The target is the bacterial hydrogenase assembly chaperone HypC/HupF.

Target sequence: MCLAIPGKIKRIFDDNTAEIQIGGIIKKANLDLIPKIKVGDYVLLHAGFAIEVIDQKEALKIFRAWEGKID

Starting nanobody binder, numbered sequentially along the chain: QVQLQESGGGLVQAGGSLRLSCAASGSISSSDAMGWYRQAPGKQRELVAAILPGGLAVYANSVKGRFTISRDNAANTVYLQMNSLKPEDTAVYYCNVIKQLGEDRFKSYWGQGTQVTVSS

Predicted starting complex, target first:
């Protein structure tokens, strides 16, 4: 699995988009590709789309790996 | 605006193959997602496959290894190759385009649907 950014669903809007927390920033993403999603879920993001729900431990591992590579 | 024209559905025996096509008219860019959903009677519409910007394909678990999504950007067309079909694949299949209309804005467009029926 290459190069998706993990984030936490903070708010879901009526148009099936969401605010996603990625570290210290908030980005909006489309949720149409995931059938069952709720506030508090962790997701992988690609190109503005949430593509997979992951658990919190997996999200943290991926985020830490990303922090090491981006800096 | 985007209009979607689906083709390729039909009746096929279990184990057989079908190829669905969806031609999009209007402005489609590499920033847009294209894909297929399906809905069986009495069930919720579910994602089957989508192809995302950059070419990443995602699939429902129930179709992985059997279905392949592809996109011809020059023809504004998305395809779904369906192999090893099972009766549980019977559904109306809908083409879908999700356009990115700017930062953090999206618009979905849907085809009329094409019936796929898989007999045992």
């Amino acid at each position: 699995m290459c190069l998706a950014i993990p984030g936490k669903i903070k708010r879901i809007f009526d148009d099936n988009t969401a605010e996603i927390q990625i570290g210290g920033i908030i980005k909006k993403a489309n949720l149409d590709l995931i059938p069952k999603i709720k506030v508090g879920d962790y997701v992988l993001l690609h190109a503005g789309f949430a593509i997979e729900v992951i658990d919190q431990k997996e999200a943290l591992k991926i985020f830490r790996a990303w922090e090491g590579k981006i800096d | 605006q985007v209009q979607l024209q689906e083709s390729g559905g039909g009746l096929v025996q279990a184990g057989g193959s079908l190829r669905l096509s969806c031609a999009a008219s209007g402005s489609i860019s590499s920033s847009d997602a294209m894909g297929w959903y399906r809905q069986a009677p009495g069930k919720q519409r579910e994602l089957v496959a989508a192809i995302l910007p950059g070419g990443l394909a995602v699939y429902a678990n129930s179709v992985k290894g059997r279905f392949t999504i592809s996109r011809d950007n020059a023809a504004n067309t998305v395809y779904l190759q369906m192999n090893s079909l099972k009766p549980e694949d019977t559904a109306v299949y809908y083409c879908n385009v999700i356009k990115q209309l700017g930062e953090d804005r999206f618009k979905s467009y849907w085809g009329q649907g094409t019936q796929v029926t898989v007999s045992s």

All structures and effects on binding described here are computed predictions, not measurements.

The first mutant changes glycine 54 to serine in the binder's CDR2, where the glycine has no stable contact with the target. Predicted engagement with the target remains about steady, and the starting design is kept. Ser54 forms a hydrogen bond to target His46, and binder Glu103 gains a salt bridge with target Lys27. However, the hydrogen bonds from binder Pro53 and Gln100 to target His46 and Ala47 disappear, so gains and losses may cancel.

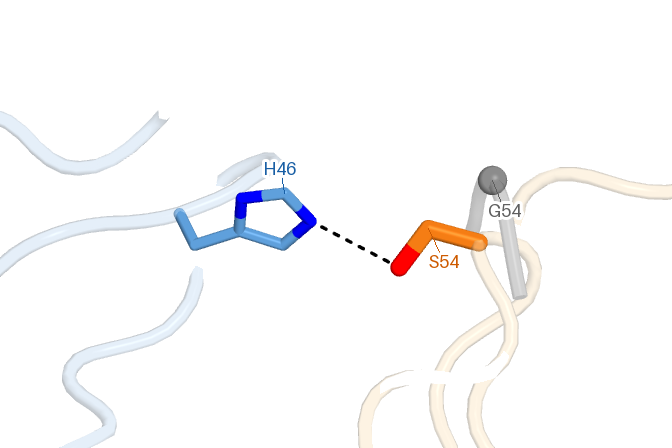
Glycine 54 to serine beside target His46, with the old residue in gray, the new one in orange and the target in blue. In every panel, a dashed line is a polar contact in that particular model; some don't hold up in repeat predictions, and the text doesn't count them.

Alanine 33 to leucine in CDR1 comes with leucine 56 to valine in CDR2. The alanine rests against target Phe49, and the original leucine against target His46. In the prediction, the pair seems to hurt binding. The mutant has no reliable placement on the target. A larger residue at 33 might crowd Phe49, but either substitution could be responsible.

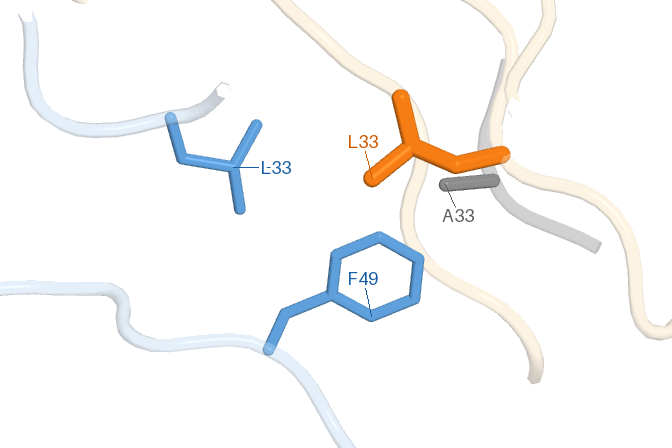
Alanine 33 to leucine, with target Leu33 and Phe49.

Proline 53 to valine and leucine 56 to alanine both alter CDR2. The proline touches target Ala47 and Phe49, and its backbone accepts a hydrogen bond from target His46, which the leucine also contacts. Predicted recognition of the target is poorer. The new contacts are uncertain, though losing the rigid proline ring and most of the leucine side chain could loosen this loop's fit.

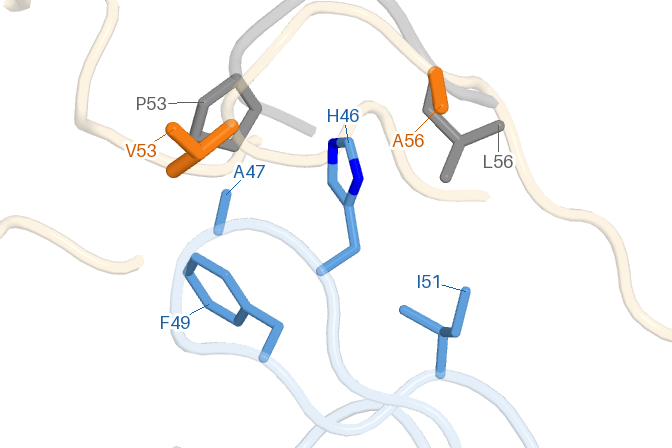
Proline 53 to valine and leucine 56 to alanine, overlaid on the earlier pose, with target His46, Ala47, Phe49 and Ile51.

Leucine 52 to phenylalanine enlarges a CDR2 residue that sits among target Leu33, His46 and Phe49. If this substitution is introduced into the starting design, binding is expected to weaken. No dependable complex emerges. The stiff aromatic ring may be hard to accommodate with the surrounding loop as it stands.

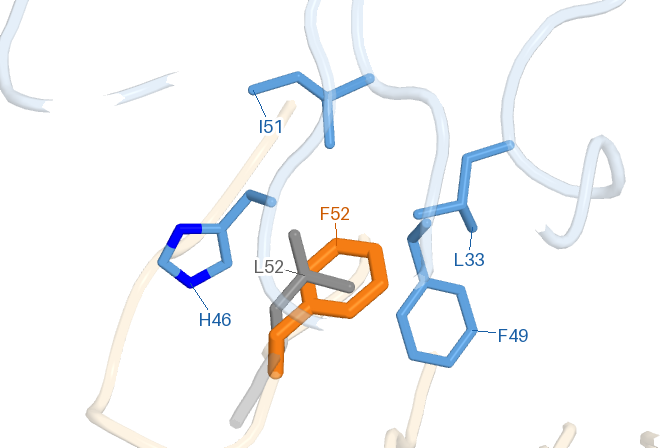
Leucine 52 to phenylalanine, overlaid on the earlier pose, with target Leu33, His46, Phe49 and Ile51.

In CDR3, aspartate 104 to leucine is paired with phenylalanine 106 to leucine. The aspartate lies against target Lys28, while the phenylalanine spans target Thr17, Asn30 and Phe49. This mutant's modelled engagement fades, and its orientation on the target is unresolved. Leucine may cover less surface than the ring, and removing a negative charge beside a lysine may also be costly.

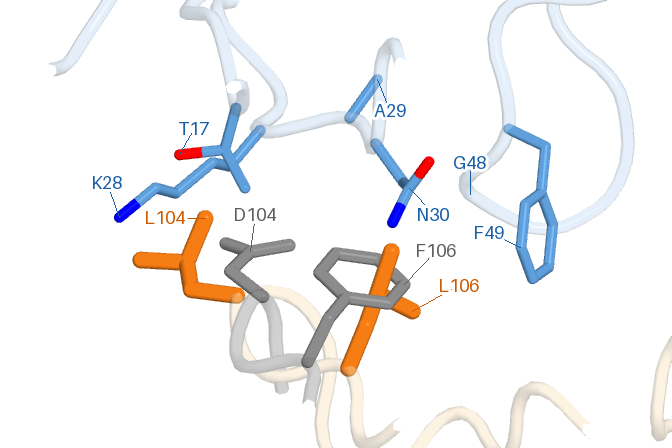
Aspartate 104 to leucine and phenylalanine 106 to leucine, with target Thr17, Lys28, Asn30 and Phe49.

Lysine 99 to tyrosine changes a CDR3 residue that makes no consistent contact with the target. The substitution appears to hurt predicted binding and leaves the docking uncertain. Contacts do not explain this result, although an effect on loop shape is possible.

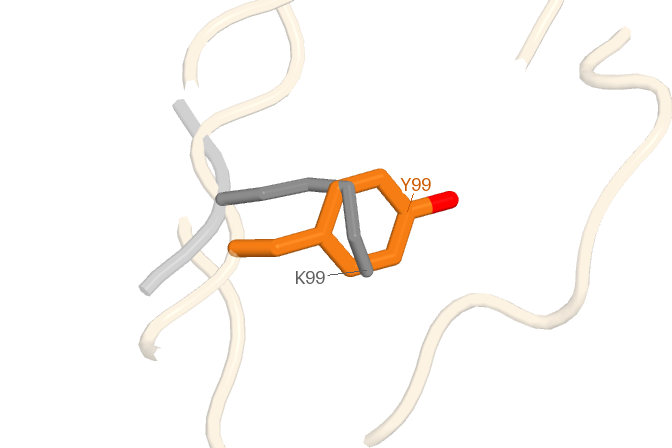
Lysine 99 to tyrosine, with no target residue near enough to show.

Aspartate 104 to lysine and phenylalanine 106 to arginine put two positive charges into CDR3, replacing the contact with target Lys28 and the ring against target Thr17, Asn30 and Phe49. Recognition is predicted to be poorer. There is no trustworthy pose to inspect, but repulsion from Lys28 and loss of aromatic packing are both plausible causes.

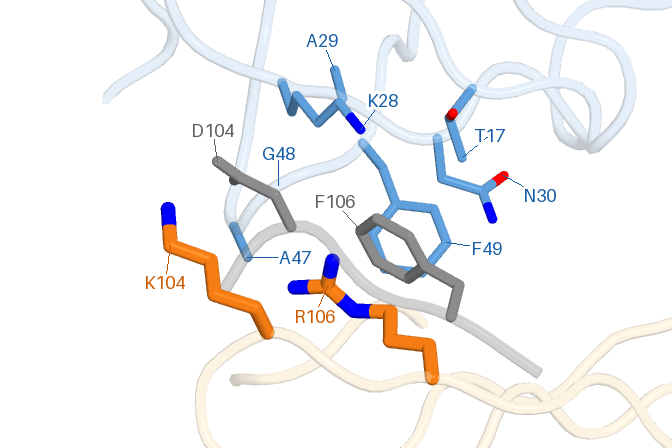
Aspartate 104 to lysine and phenylalanine 106 to arginine, with target Thr17, Lys28, Asn30 and Phe49.

Another CDR3 mutant combines isoleucine 98 to valine with aspartate 104 to asparagine. The isoleucine touches target Asp32 and Phe49, and the aspartate touches target Lys28. With both introduced, computed binding weakens, and the new contacts cannot be assigned. The substitutions remove little more than one carbon and one charge, suggesting that at least one of these positions has narrow requirements.

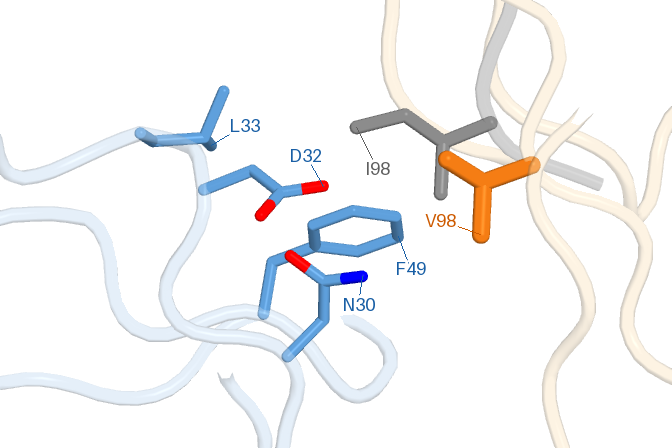
Isoleucine 98 to valine, with target Asn30, Asp32, Leu33 and Phe49.

Isoleucine 98 to leucine and aspartate 104 to leucine alter the same contacts, with target Asp32 and Phe49 and with target Lys28 respectively. Engagement is expected to fade. No clear binding geometry is found, so the cost could lie in the shifted branch point at 98, the lost charge at 104, or both.

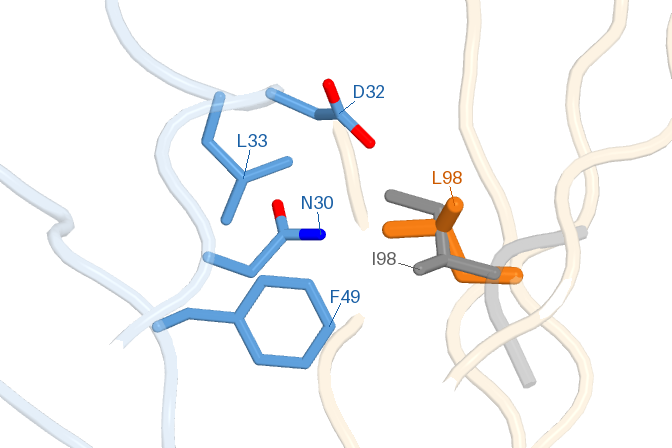
Isoleucine 98 to leucine, with target Asn30, Asp32, Leu33 and Phe49.

Leucine 56 to asparagine and aspartate 104 to tryptophan replace the CDR2 neighbour of target His46 and the CDR3 neighbour of target Lys28. Together they seem to hurt modelled binding, and the binder's position is poorly defined. A polar amide may be a poor stand-in for leucine, or the bulky indole may not suit the aspartate's site.

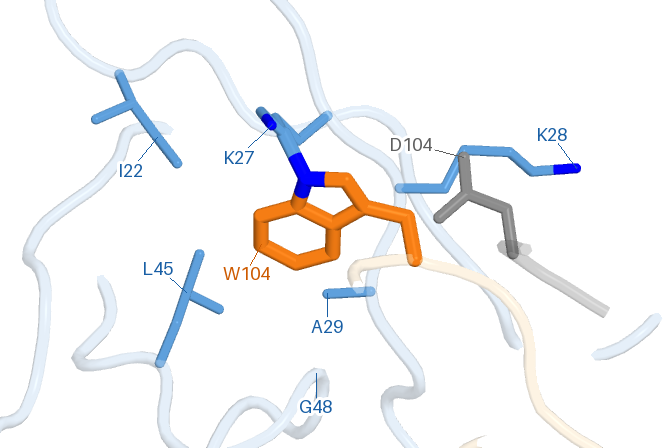
Aspartate 104 to tryptophan, with target Ile22, Lys27, Lys28 and Leu45.

Alanine 33 to phenylalanine and proline 53 to phenylalanine place rings at two binder positions that touch target Phe49, the proline also meeting target His46 and Ala47. Computed recognition is poorer, with no convincing arrangement of the complex. Two large rings may overfill the space around Phe49. The starting sequence remains the best design so far.

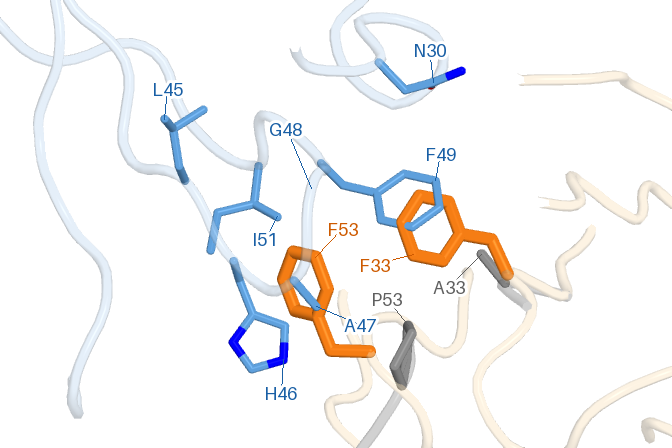
Alanine 33 to phenylalanine and proline 53 to phenylalanine, overlaid on the earlier pose, with target His46, Ala47 and Phe49.

Serine 31 to glutamine in CDR1 accompanies proline 53 to leucine in CDR2. The serine has no regular partner on the target, whereas the proline contacts target His46, Ala47 and Phe49. If both are introduced, binding is predicted to improve, and this mutant becomes the best design so far.

Gln31 only grazes target Phe49, and Leu53 keeps the backbone hydrogen bond to target His46 and the contact with Ala47. New packing appears elsewhere: binder Ala50 meets target Leu33, binder Leu56 meets target Ile51, and binder Phe106 meets target Ala29. Replacing the proline may let the binder settle more closely, but neither substitution is tested alone.

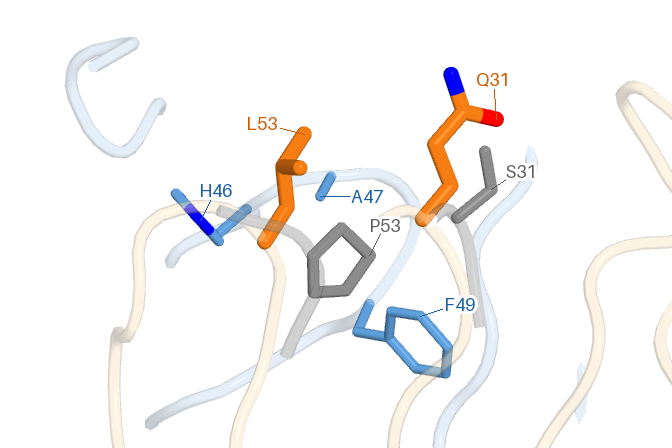
Serine 31 to glutamine and proline 53 to leucine, with target His46, Ala47 and Phe49.

Leucine 52 to phenylalanine is now made in the binder carrying Gln31 and Leu53, where Leu52 still touches target Leu33, His46 and Phe49. Predicted engagement intensifies, and the substitution is carried forward.

The ring keeps those partners and also reaches target Ile51, while binder Phe106 gains target Gly48. Binder Leu53 loses its hydrogen bond to target His46 and its contact with target Ala47, and binder Gln100 loses its bond to that alanine's backbone. Broader hydrophobic coverage apparently outweighs these losses. Since the same substitution fares worse in the starting design, its benefit seems to depend on one or both of the changes at 31 and 53.

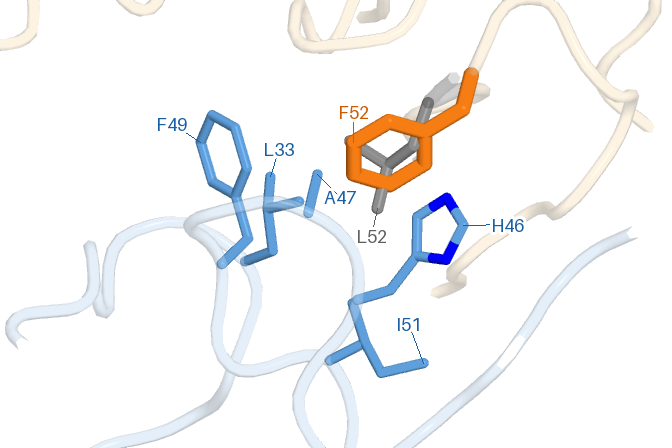
Leucine 52 to phenylalanine, with target Leu33, His46, Ala47, Phe49 and Ile51.

Isoleucine 98 to leucine is made by itself in the best design so far, at the CDR3 contact with target Asp32 and Phe49. It appears to hurt predicted binding severely, and no credible pose remains. The two side chains are isomers, so the likely issue is shape: isoleucine branches closer to the backbone, which may matter for the fit or for supporting CDR3.

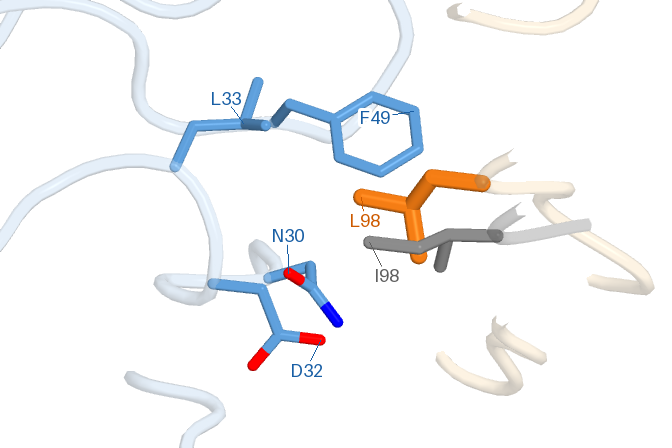
Isoleucine 98 to leucine, beside target Asn30, Asp32, Leu33 and Phe49.

Glycine 54 to serine is combined with leucine 56 to isoleucine in CDR2. The glycine has no lasting target contact, and the leucine lies against target His46 and Ile51. Modelled recognition is better, and both substitutions join the best design so far.

Ser54 hydrogen bonds to target His46, while Ile56 keeps that histidine and contacts target Leu3 in place of Ile51. The serine may now supply a polar partner that His46 has lost, whereas in the starting design it merely trades one bond for another. Its contribution cannot be separated from the isoleucine's.

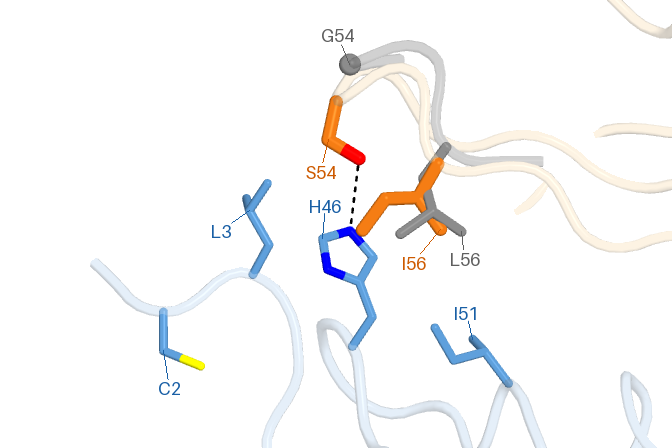
Glycine 54 to serine and leucine 56 to isoleucine, with target Cys2, Leu3, His46 and Ile51.

Valine 58 to phenylalanine in CDR2 comes with glutamine 100 to glycine in CDR3. The valine sits against target Leu33 and Ile51, and the glutamine just brushes target Gly48. With these substitutions, binding is expected to weaken greatly, and the binder cannot be placed reliably. The ring may crowd a patch already covered by binder Phe52, or glycine may make CDR3 too flexible.

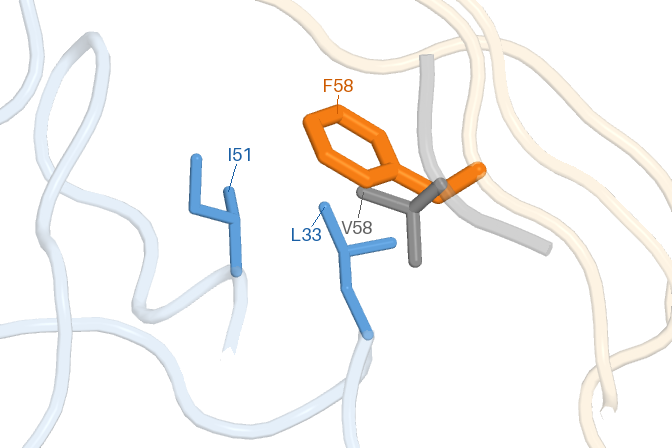
Valine 58 to phenylalanine, with target Leu33 and Ile51.

Glutamate 103 to alanine and lysine 107 to glutamate alter the charges on CDR3. Glu103 has only a glancing contact with target Lys28, and Lys107 has no persistent one with the target. Computed engagement remains about steady, so neither is kept. Ala103 still only skims Lys28 and Glu107 finds no stable partner, suggesting that both binder positions are peripheral.

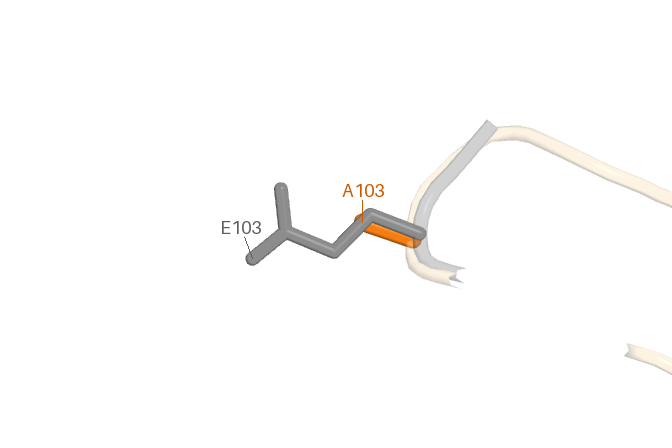
Glutamate 103 to alanine, with no target residue near enough to show.

The best design overall carries serine 31 to glutamine, leucine 52 to phenylalanine, proline 53 to leucine, glycine 54 to serine and leucine 56 to isoleucine. It is predicted to bind far better than the starting design, with moderate confidence in the interface.

Its sequence: QVQLQESGGGLVQAGGSLRLSCAASGSISSQDAMGWYRQAPGKQRELVAAIFLSGIAVYANSVKGRFTISRDNAANTVYLQMNSLKPEDTAVYYCNVIKQLGEDRFKSYWGQGTQVTVSS

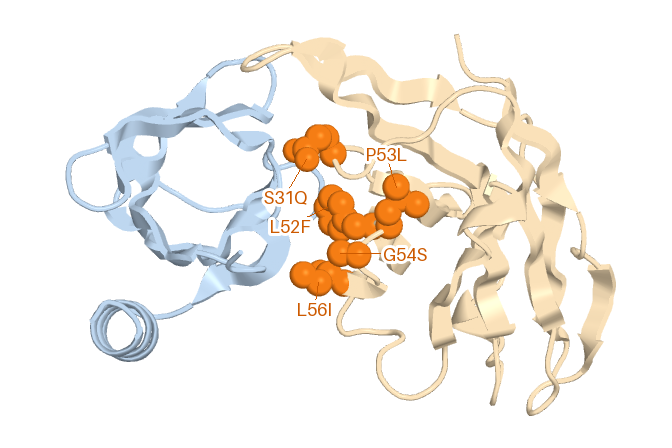
The whole final complex, with the target in pale blue, the binder in pale orange and the side chains that differ from the start as orange spheres.

The predictions favor a binder that closely covers target Leu33, Phe49 and Ile51 with nonpolar side chains and offers target His46 a hydrogen bond. In the binder's CDR2, that means an aromatic ring at 52, a small polar residue at 54 and branched aliphatic residues at 56 and 58. The ring is favored only in the design that already has Gln31 and Leu53. Binder Leu47 and Ala50 add cover over target Leu33, and the small binder Ala33 fits against target Phe49. In CDR3, the clearest preference is for isoleucine at 98. Binder Phe106 and Asp104 also look worth keeping, though that evidence comes only from paired substitutions.

The predictions disfavor leucine at binder position 98 and tyrosine at 99, as well as the combinations that enlarge 33 or 58, shrink 56 or make it polar, or replace the acid at 104 or the ring at 106. They also suggest that a rejected substitution deserves another look once its neighbours have changed.